A lone tryptophan sits on a strand of the head-tail adaptor protein from Polaribacter, our target. It shares its patch of surface with a leucine, two phenylalanines and several positively charged side chains.

The target sequence: MKIELGNFKNKIKILQKIKTKDSLGSPVEVDQVLKTCWAQQIDVAGSEDEEGKVRAIYDSAFIIKYDIRLANGKAIGMLVKDEAEREFSIESIIEVEFRKFLRINAVKSE

The starting design, an 83-residue minibinder: GEEEFEKLLSELLEKMFEIQENGSREELEKFLEEVKEIAEKILEKFPGSEDAKKQLDVLLQWFEDALDYFDEYEEYEEEEENQ

Structure prediction before any mutation:
Amino acid sequence: MKIELGNFKNKIKILQKIKTKDSLGSPVEVDQVLKTCWAQQIDVAGSEDEEGKVRAIYDSAFIIKYDIRLANGKAIGMLVKDEAEREFSIESIIEVEFRKFLRINAVKSE
Amino acid sequence: GEEEFEKLLSELLEKMFEIQENGSREELEKFLEEVKEIAEKILEKFPGSEDAKKQLDVLLQWFEDALDYFDEYEEYEEEEENQ
């Protein structure tokens, strides 16, 4: 296993959208922190798109400890915010070794 | 040194995951008590090391997540049976 504690250097927030109302009773969505956790953040530098190379469909990956609330596609559409306040939209989640870790593949949100 | 520290952390993690999958919540709680004692000894040997402190913080948080895994897994199972 290449998962090492020393590589978990980024504290990230997983955010979910919840519906609420403004002062006029109109529906709005706000981002609520579901959890804060340590992650290994892997920046997917440069697409492999050097004419014929495989292009990455996400900008960053985050490896975190398995959490059943996020597994099995449940976190798709949620957000990740890193310590630099960069925000990412979760595109896919892959279980890395059964029930041990999740790899979150994310695309930077503006 | 630091290589021995990393090997120790890896061994603790392997045992944590083993208990998570094949043991019980009570076994994990007992092992966590041992790990906390080990962590205190490590911090005494490396008092100025932010890397050691951070790695131990990550380890201890993962123990808490593993305890939650037992509780969350039971909730997940109950929801499927009610379908």

The binder lays its first and third helices against this patch. Each round alters the best design so far, which I'll call the template. Nothing here has been assayed: every structure and every effect on binding is a model's prediction.

Round 1 tries Lys54His and Trp62Phe, and our model suggests that they enhance recognition of the target. Both sit on helix 3. His54 stays against the target's Trp38 but trades a backbone hydrogen bond at Lys9 for one at Phe8. Phe62 meets the same target residues as the tryptophan (Leu5, Phe8, Lys65 and Phe101), so a smaller ring seems sufficient for this mostly greasy spot. Neither change can claim the gain alone, and both enter the template.

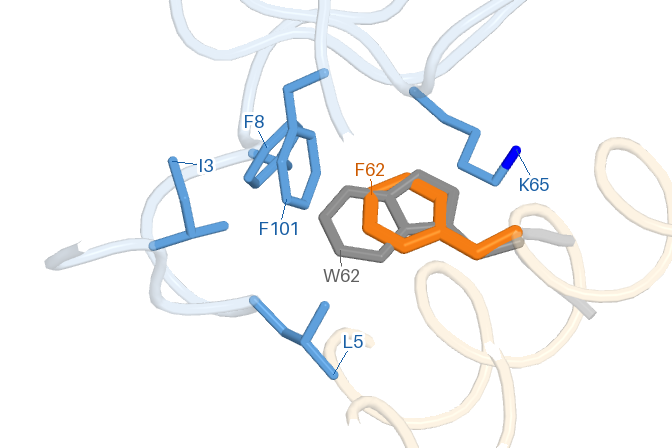
Trp62Phe, with the old side chain in gray, the new one in orange, and the target's Ile3, Leu5, Phe8, Lys65 and Phe101 in blue. Each close-up shows one of several predicted models, with close polar atoms joined by dashes; the text goes by what most predictions agree on, which may be fewer bonds.

The short version for round 2, Gln61Ala with Asp65Leu: likely no change in binding. Midway along helix 3, alanine gives up a hydrogen bond to the target's Thr36 backbone and most of the contact with Cys37 and Trp38. Leucine still touches target Lys65 but cannot keep the salt bridge to Lys35. The contacts don't explain why these losses cost so little. The template stays.

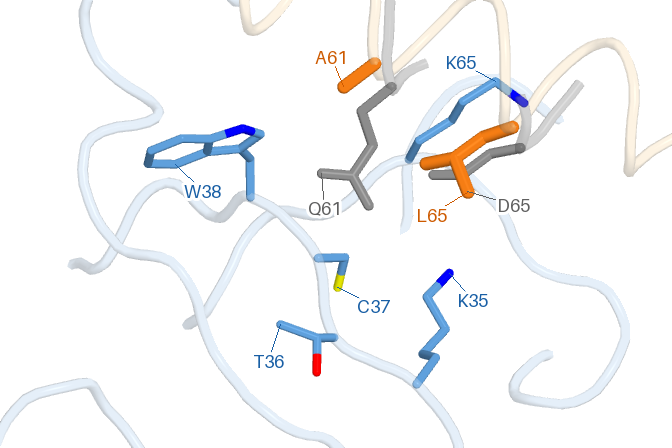
Asp65Leu and Gln61Ala beside the target's Lys35, Thr36, Cys37, Trp38 and Lys65.

Here's my read on round 3, Ala66Glu with Glu72Ser: probably a loss in affinity. The new Glu66 gains a salt bridge to target Lys65. Farther along helix 3, though, the short serine loses one to target Arg69 and only grazes Ile68, while the binder's Tyr69 lets go of target Arg99. The losses may outweigh the new charge pair, and neither change is kept.

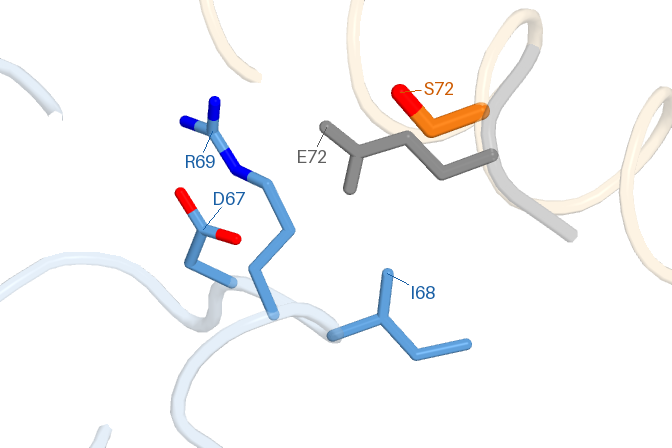
Glu72Ser with the target's Asp67, Ile68 and Arg69.

With Asp65Thr and Tyr69Asn in place for round 4, the target is predicted to be engaged better than by the template. Thr65 replaces the salt bridge to target Lys35 with a hydrogen bond and rests against target Asp67, where a neutral side chain may be more comfortable than an acid. Asn69 gives up the tyrosine's hold on target Arg99 and instead hydrogen bonds to the target's loop backbone at Tyr66 and Ile68, a job that suits a short amide. Both carry forward.

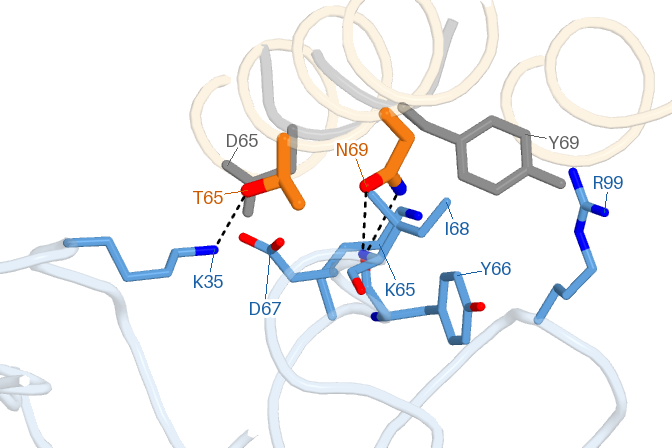
Tyr69Asn and Asp65Thr among the target's Lys35, Lys65, Tyr66, Asp67, Ile68 and Arg99.

If round 5's Glu21Leu and Tyr73Lys go ahead, the template is expected to be matched as a binder. Both old side chains hold target Arg99, by a salt bridge from helix 1 and a hydrogen bond from helix 3. Leucine leans on target Phe98 instead, and lysine merely brushes target Ile68. That suggests those links to the arginine are dispensable. The template is unchanged.

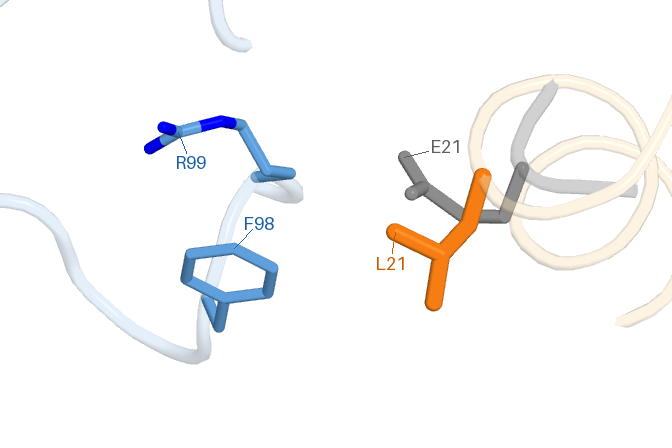
Glu21Leu next to the target's Phe98 and Arg99.

Round 6 combines Leu9Phe, Phe62Tyr and Ala66Val, and our model suggests that they severely hinder recognition. In the template, Leu9 and Phe62 both touch target Leu5, and Ala66 lies at the edge of target Lys65. The variant cannot be placed reliably, so there are no new contacts to read. All three changes add bulk, which makes crowding a plausible cause. None is kept.

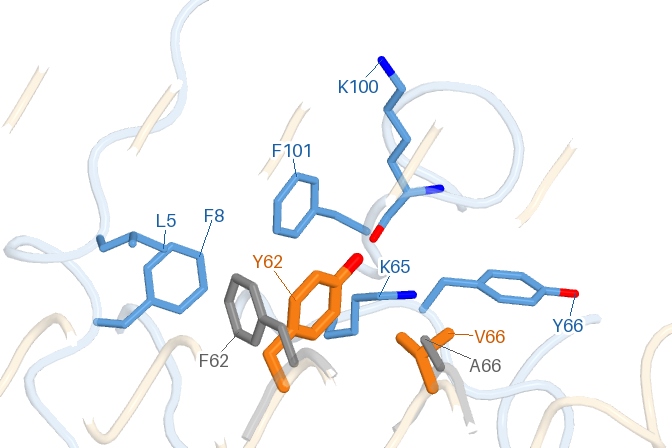
Phe62Tyr and Ala66Val laid onto the earlier design's pose, with the target's Leu5, Phe8, Lys65, Tyr66, Lys100 and Phe101.

The short version for round 7, Asp57Asn with Tyr73Trp: likely much worse binding. Asn57, on helix 3, drops the aspartate's hydrogen bond to target Trp38. Binder position 73, formerly against the target's Ile68 and Arg99, now meets Trp38 in a different part of the site. That suggests the whole binder has shifted, though I can't say which change moves it. The template stands.

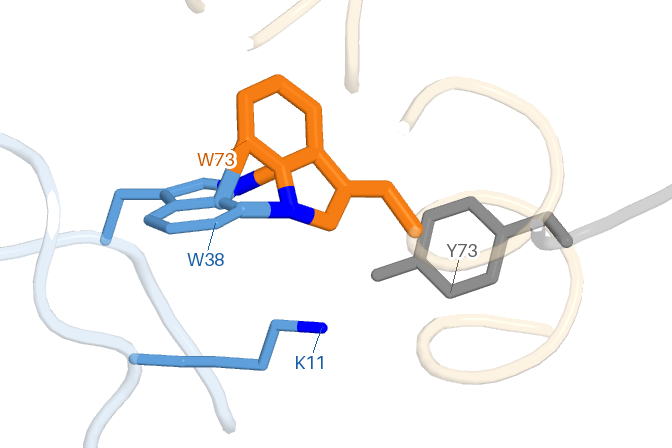
Tyr73Trp near the target's Lys11 and Trp38, with the old binder laid onto the new pose.

My read on round 8, His54Glu with Phe62Tyr: probably a large loss in affinity. The template's His54 holds the target's Phe8 backbone and Trp38, and its Phe62 nestles among mostly nonpolar neighbors. The model finds no dependable arrangement for the variant. Tyr62 has now appeared in both such cases, hinting that its hydroxyl fits poorly, but it has had company each time. Both changes are dropped.

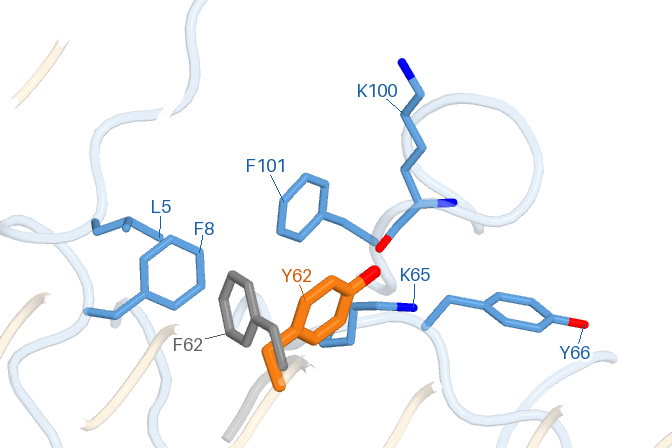
Phe62Tyr laid onto the earlier design's pose, among the target's Leu5, Phe8, Lys65, Tyr66, Lys100 and Phe101.

With round 9's Phe5Trp, Gln20Glu and Gln61Asp in place, the model has the target engaged better than by the template. On helix 1, Glu20 turns a hydrogen bond with target Lys65 into a salt bridge, giving up a bond to the Arg99 backbone. Asp61 loses the target's Thr36 backbone but stays against Cys37 and Trp38, still bonded to the latter's backbone. The binder's Trp5 makes no lasting contact. The new charge pair is an appealing explanation, but the three changes arrive together and carry forward together.

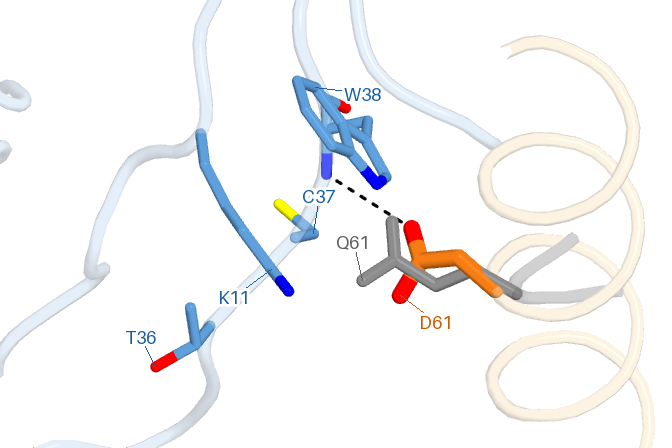
Gln61Asp beside the target's Lys11, Thr36, Cys37 and Trp38.

If Phe17Arg, Gln55Arg and Leu59Val go ahead in round 10, the template is predicted to remain the better binder. Its Phe17, on helix 1, lies across the target's Lys65, Lys100 and Phe101. Arginine retains only Lys100, setting one positive charge near another. On helix 3, Arg55 and Val59 still touch target Leu5, though the contact with Gly6 goes. Lost packing and repulsion could both contribute, and the changes are discarded.

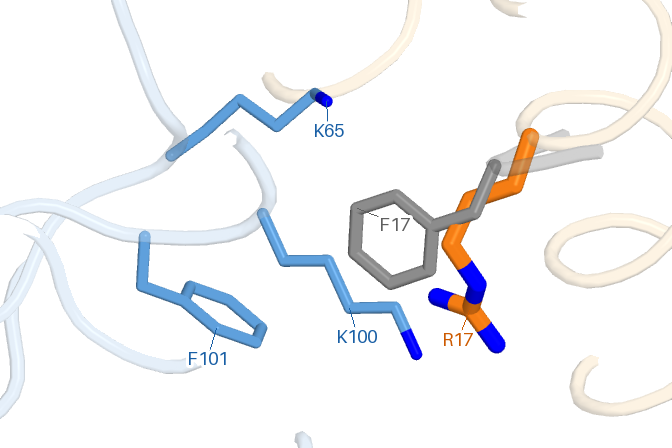
Phe17Arg with the target's Lys65, Lys100 and Phe101.

Round 11 brings His54Phe, Val58Asp and Asp61Glu, which our model suggests greatly hinder recognition. The template's Val58 fits among the target's Leu5, Phe8 and Trp38. Aspartate finds hydrogen bonds to the target backbone at Gly6 and Phe8 but loses Leu5 and Trp38, and burying a charge is generally costly. Phe54 lacks the histidine's backbone bond and touches only target Lys9, while Glu61 preserves the old contacts. I suspect the first two changes, without being able to separate them. The template holds.

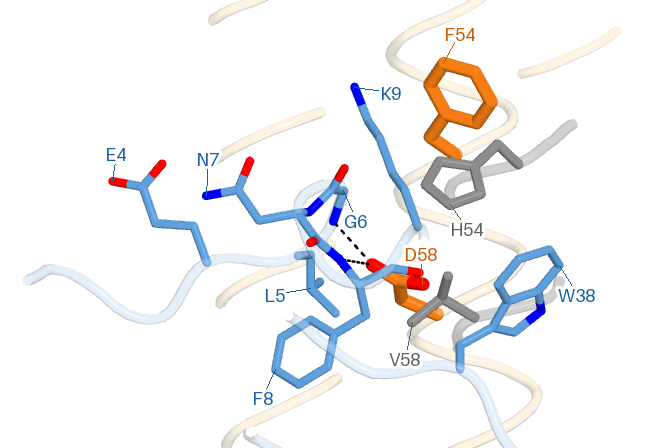
Val58Asp and His54Phe with the target's Glu4 through Lys9 and Trp38.

The short version for round 12, Leu60Phe with Gln83Asn: likely the same binding. Binder position 60 is on helix 3 and position 83 ends the chain. Neither has a stable contact with the target before or after, which fits the result. Neither change is adopted.

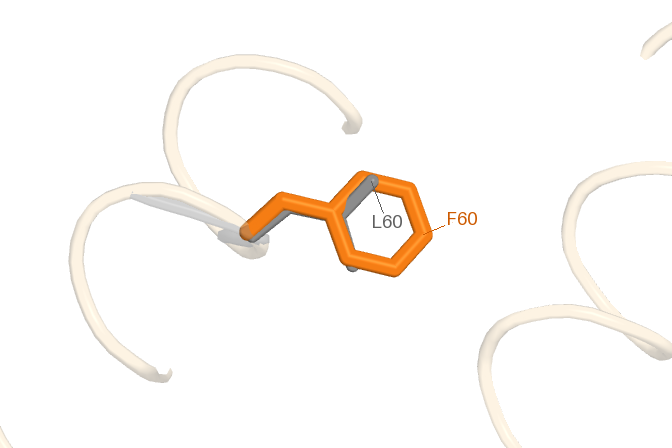
Leu60Phe, with no target residue close enough to draw.

Here's my read on round 13, Thr65Val with Asn69Ser: probably a steep drop in affinity. Valine has threonine's shape without the hydroxyl, so the hydrogen bond to target Lys35 disappears. Serine loses the bonds to the target's Tyr66 and Ile68 backbone, and the binder's Asp61 also loosens its hold on target Cys37 and Trp38. Since leucine at binder position 65 is tolerated in round 2, albeit in an earlier template, the missing asparagine is my stronger suspect. Both changes are left behind.

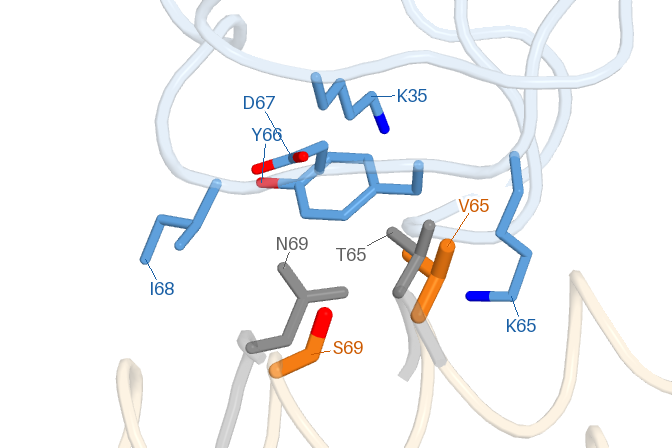
Thr65Val and Asn69Ser beside the target's Lys35, Lys65, Tyr66, Asp67 and Ile68.

With Leu13Ile, Phe17Trp and Phe62Asp in place for round 14, the target is predicted to be engaged less well than by the template. Ile13 still reaches target Leu5 from helix 1, and Trp17 keeps the target's Lys100 and Phe101 while losing Lys65. Asp62 retains only target Lys65, abandoning Leu5, Phe8 and Phe101. Removing a ring from that nonpolar cluster seems the likeliest cost. The template stays.

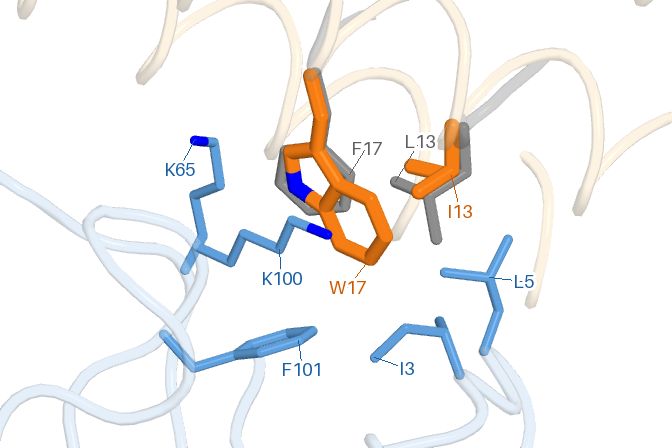
Phe17Trp and Leu13Ile with the target's Ile3, Leu5, Lys65, Lys100 and Phe101.

If round 15's Asp68Glu and Glu75Lys go ahead, the model expects the template to be equaled. Toward the end of helix 3, Glu68 preserves the salt bridge to target Arg69, although the longer acid also approaches the target's negative Asp67. Binder position 75 has no regular partner on the target either way. Nothing carries forward.

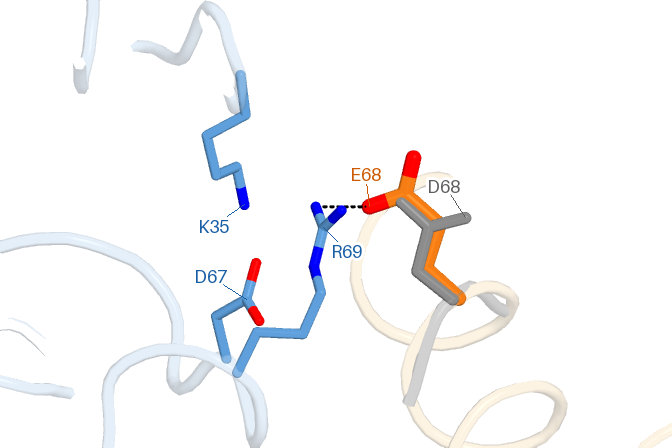
Asp68Glu near the target's Lys35, Asp67 and Arg69.

Round 16 tries Glu14Arg, Glu20Lys and Asp68Tyr, and our model suggests that they sharply hinder recognition. The old acids pair with the target's Lys100, Lys65 and Arg69, respectively, and each salt bridge is lost. Arg14 finds no partner, Lys20 reaches the target's Arg99 backbone but sits near its positive Lys65, and Tyr68 rests on target Ile68 and Arg69. Taken together, this suggests that complementary charge matters here. All three are rejected.

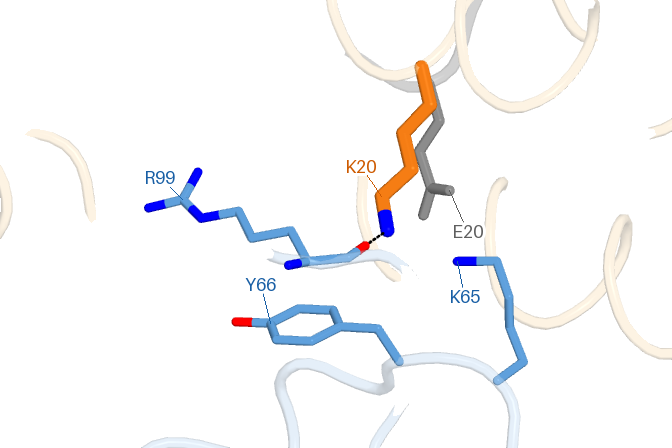
Glu20Lys with the target's Lys65, Tyr66 and Arg99.

The short version for round 17, Glu40Asp with Glu72Tyr: likely no change in binding. Binder position 40 is on helix 2, outside the interface. Tyr72 lies against the target's Ile68 and Arg69 as the glutamate does, adding a hydrogen bond to the arginine with no evident benefit. The template remains.

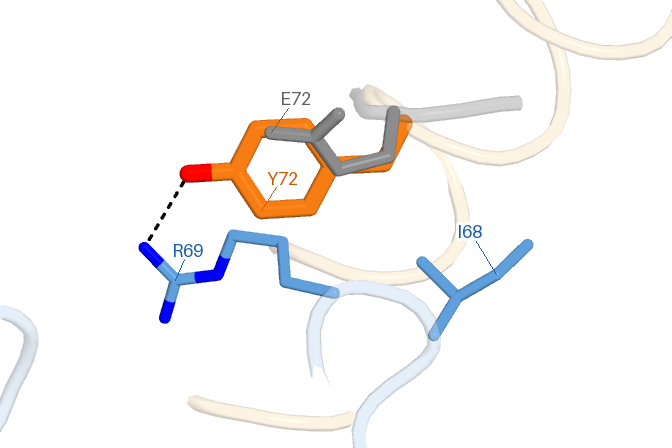
Glu72Tyr beside the target's Ile68 and Arg69.

My read on round 18, Leu13Arg with Asp51Glu: probably no real difference in affinity. Arg13 still touches target Leu5, presumably through its long carbon stem, and bonds to the Ile3 backbone. Glu51, on helix 3, gains a salt bridge to target Lys9. Meanwhile the binder's Leu9 loses target Leu5 and its His54 loses target Gly6, so gains and losses may cancel. Neither change is kept.

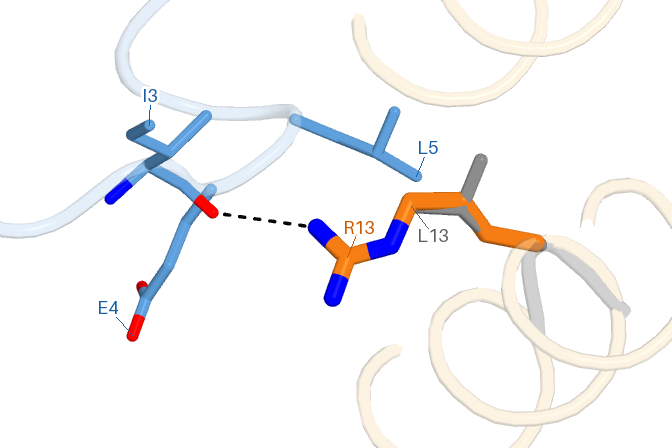
Leu13Arg next to the target's Ile3, Glu4 and Leu5.

With Glu33Gly and Lys36Gln in place for round 19, the target is predicted to be engaged about as well as by the template. Both sit on helix 2 and make no consistent contact before or after. The binder's Leu9 slips off target Leu5 at no apparent cost, and the template is retained.

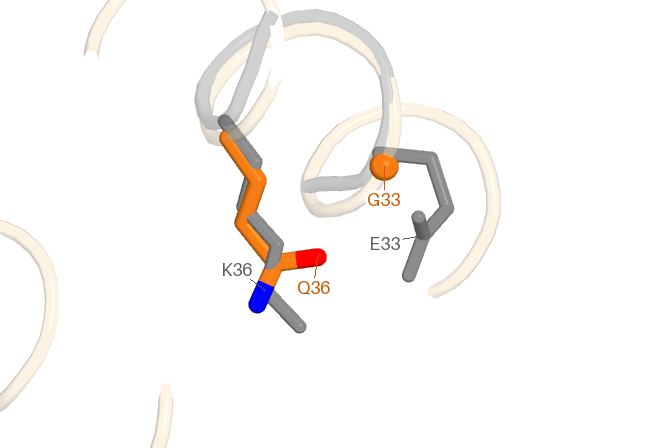
Glu33Gly and Lys36Gln, with no target residue near enough to show.

The best design overall is the one from round 9, predicted to bind far better than the start and modeled with a confident interface. It carries Phe5Trp, Gln20Glu, Lys54His, Gln61Asp, Trp62Phe, Asp65Thr and Tyr69Asn.

Its sequence: GEEEWEKLLSELLEKMFEIEENGSREELEKFLEEVKEIAEKILEKFPGSEDAKHQLDVLLDFFETALDNFDEYEEYEEEEENQ

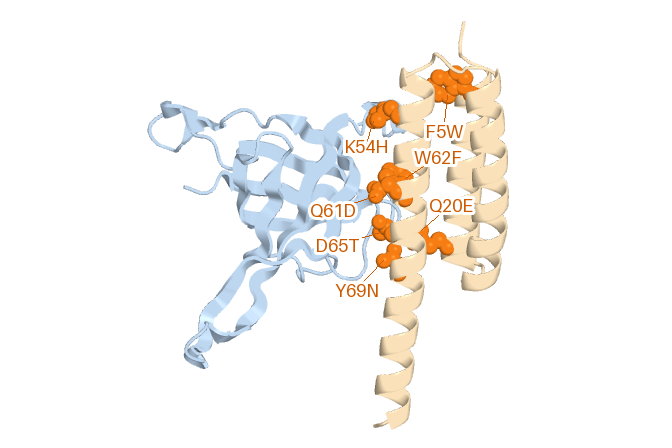
The whole final complex, with the target in pale blue, the binder in pale orange and the side chains that differ from the start as orange spheres.

So what does this target want? Every round bundles changes, so the lessons about single positions are inferences. The predictions favor a nonpolar center: binder Val58 and Phe62 against the patch formed by the target's Leu5, Phe8, Trp38 and Phe101, with binder Phe17 lying across target Lys65, Lys100 and Phe101.

Along helix 3, they favor polar side chains that can hydrogen bond to the target's backbone: His54 to target Phe8, Asp61 to target Trp38, and Asn69 to target Tyr66 and Ile68. The binder's Thr65 adds a bond to the side chain of target Lys35. Around the edge they favor acids, with binder Glu14, Glu20 and Asp68 facing the target's Lys100, Lys65 and Arg69.

The predictions are largely indifferent to the changes tried on helix 2 and at the binder's tail, and extra polar contacts at the rim don't reliably help. They argue against an acid at binder position 58 or 62, tyrosine at 62, positive charges at 14, 17 or 20, and replacements at 54 or 69 that give up the hold on the target's backbone.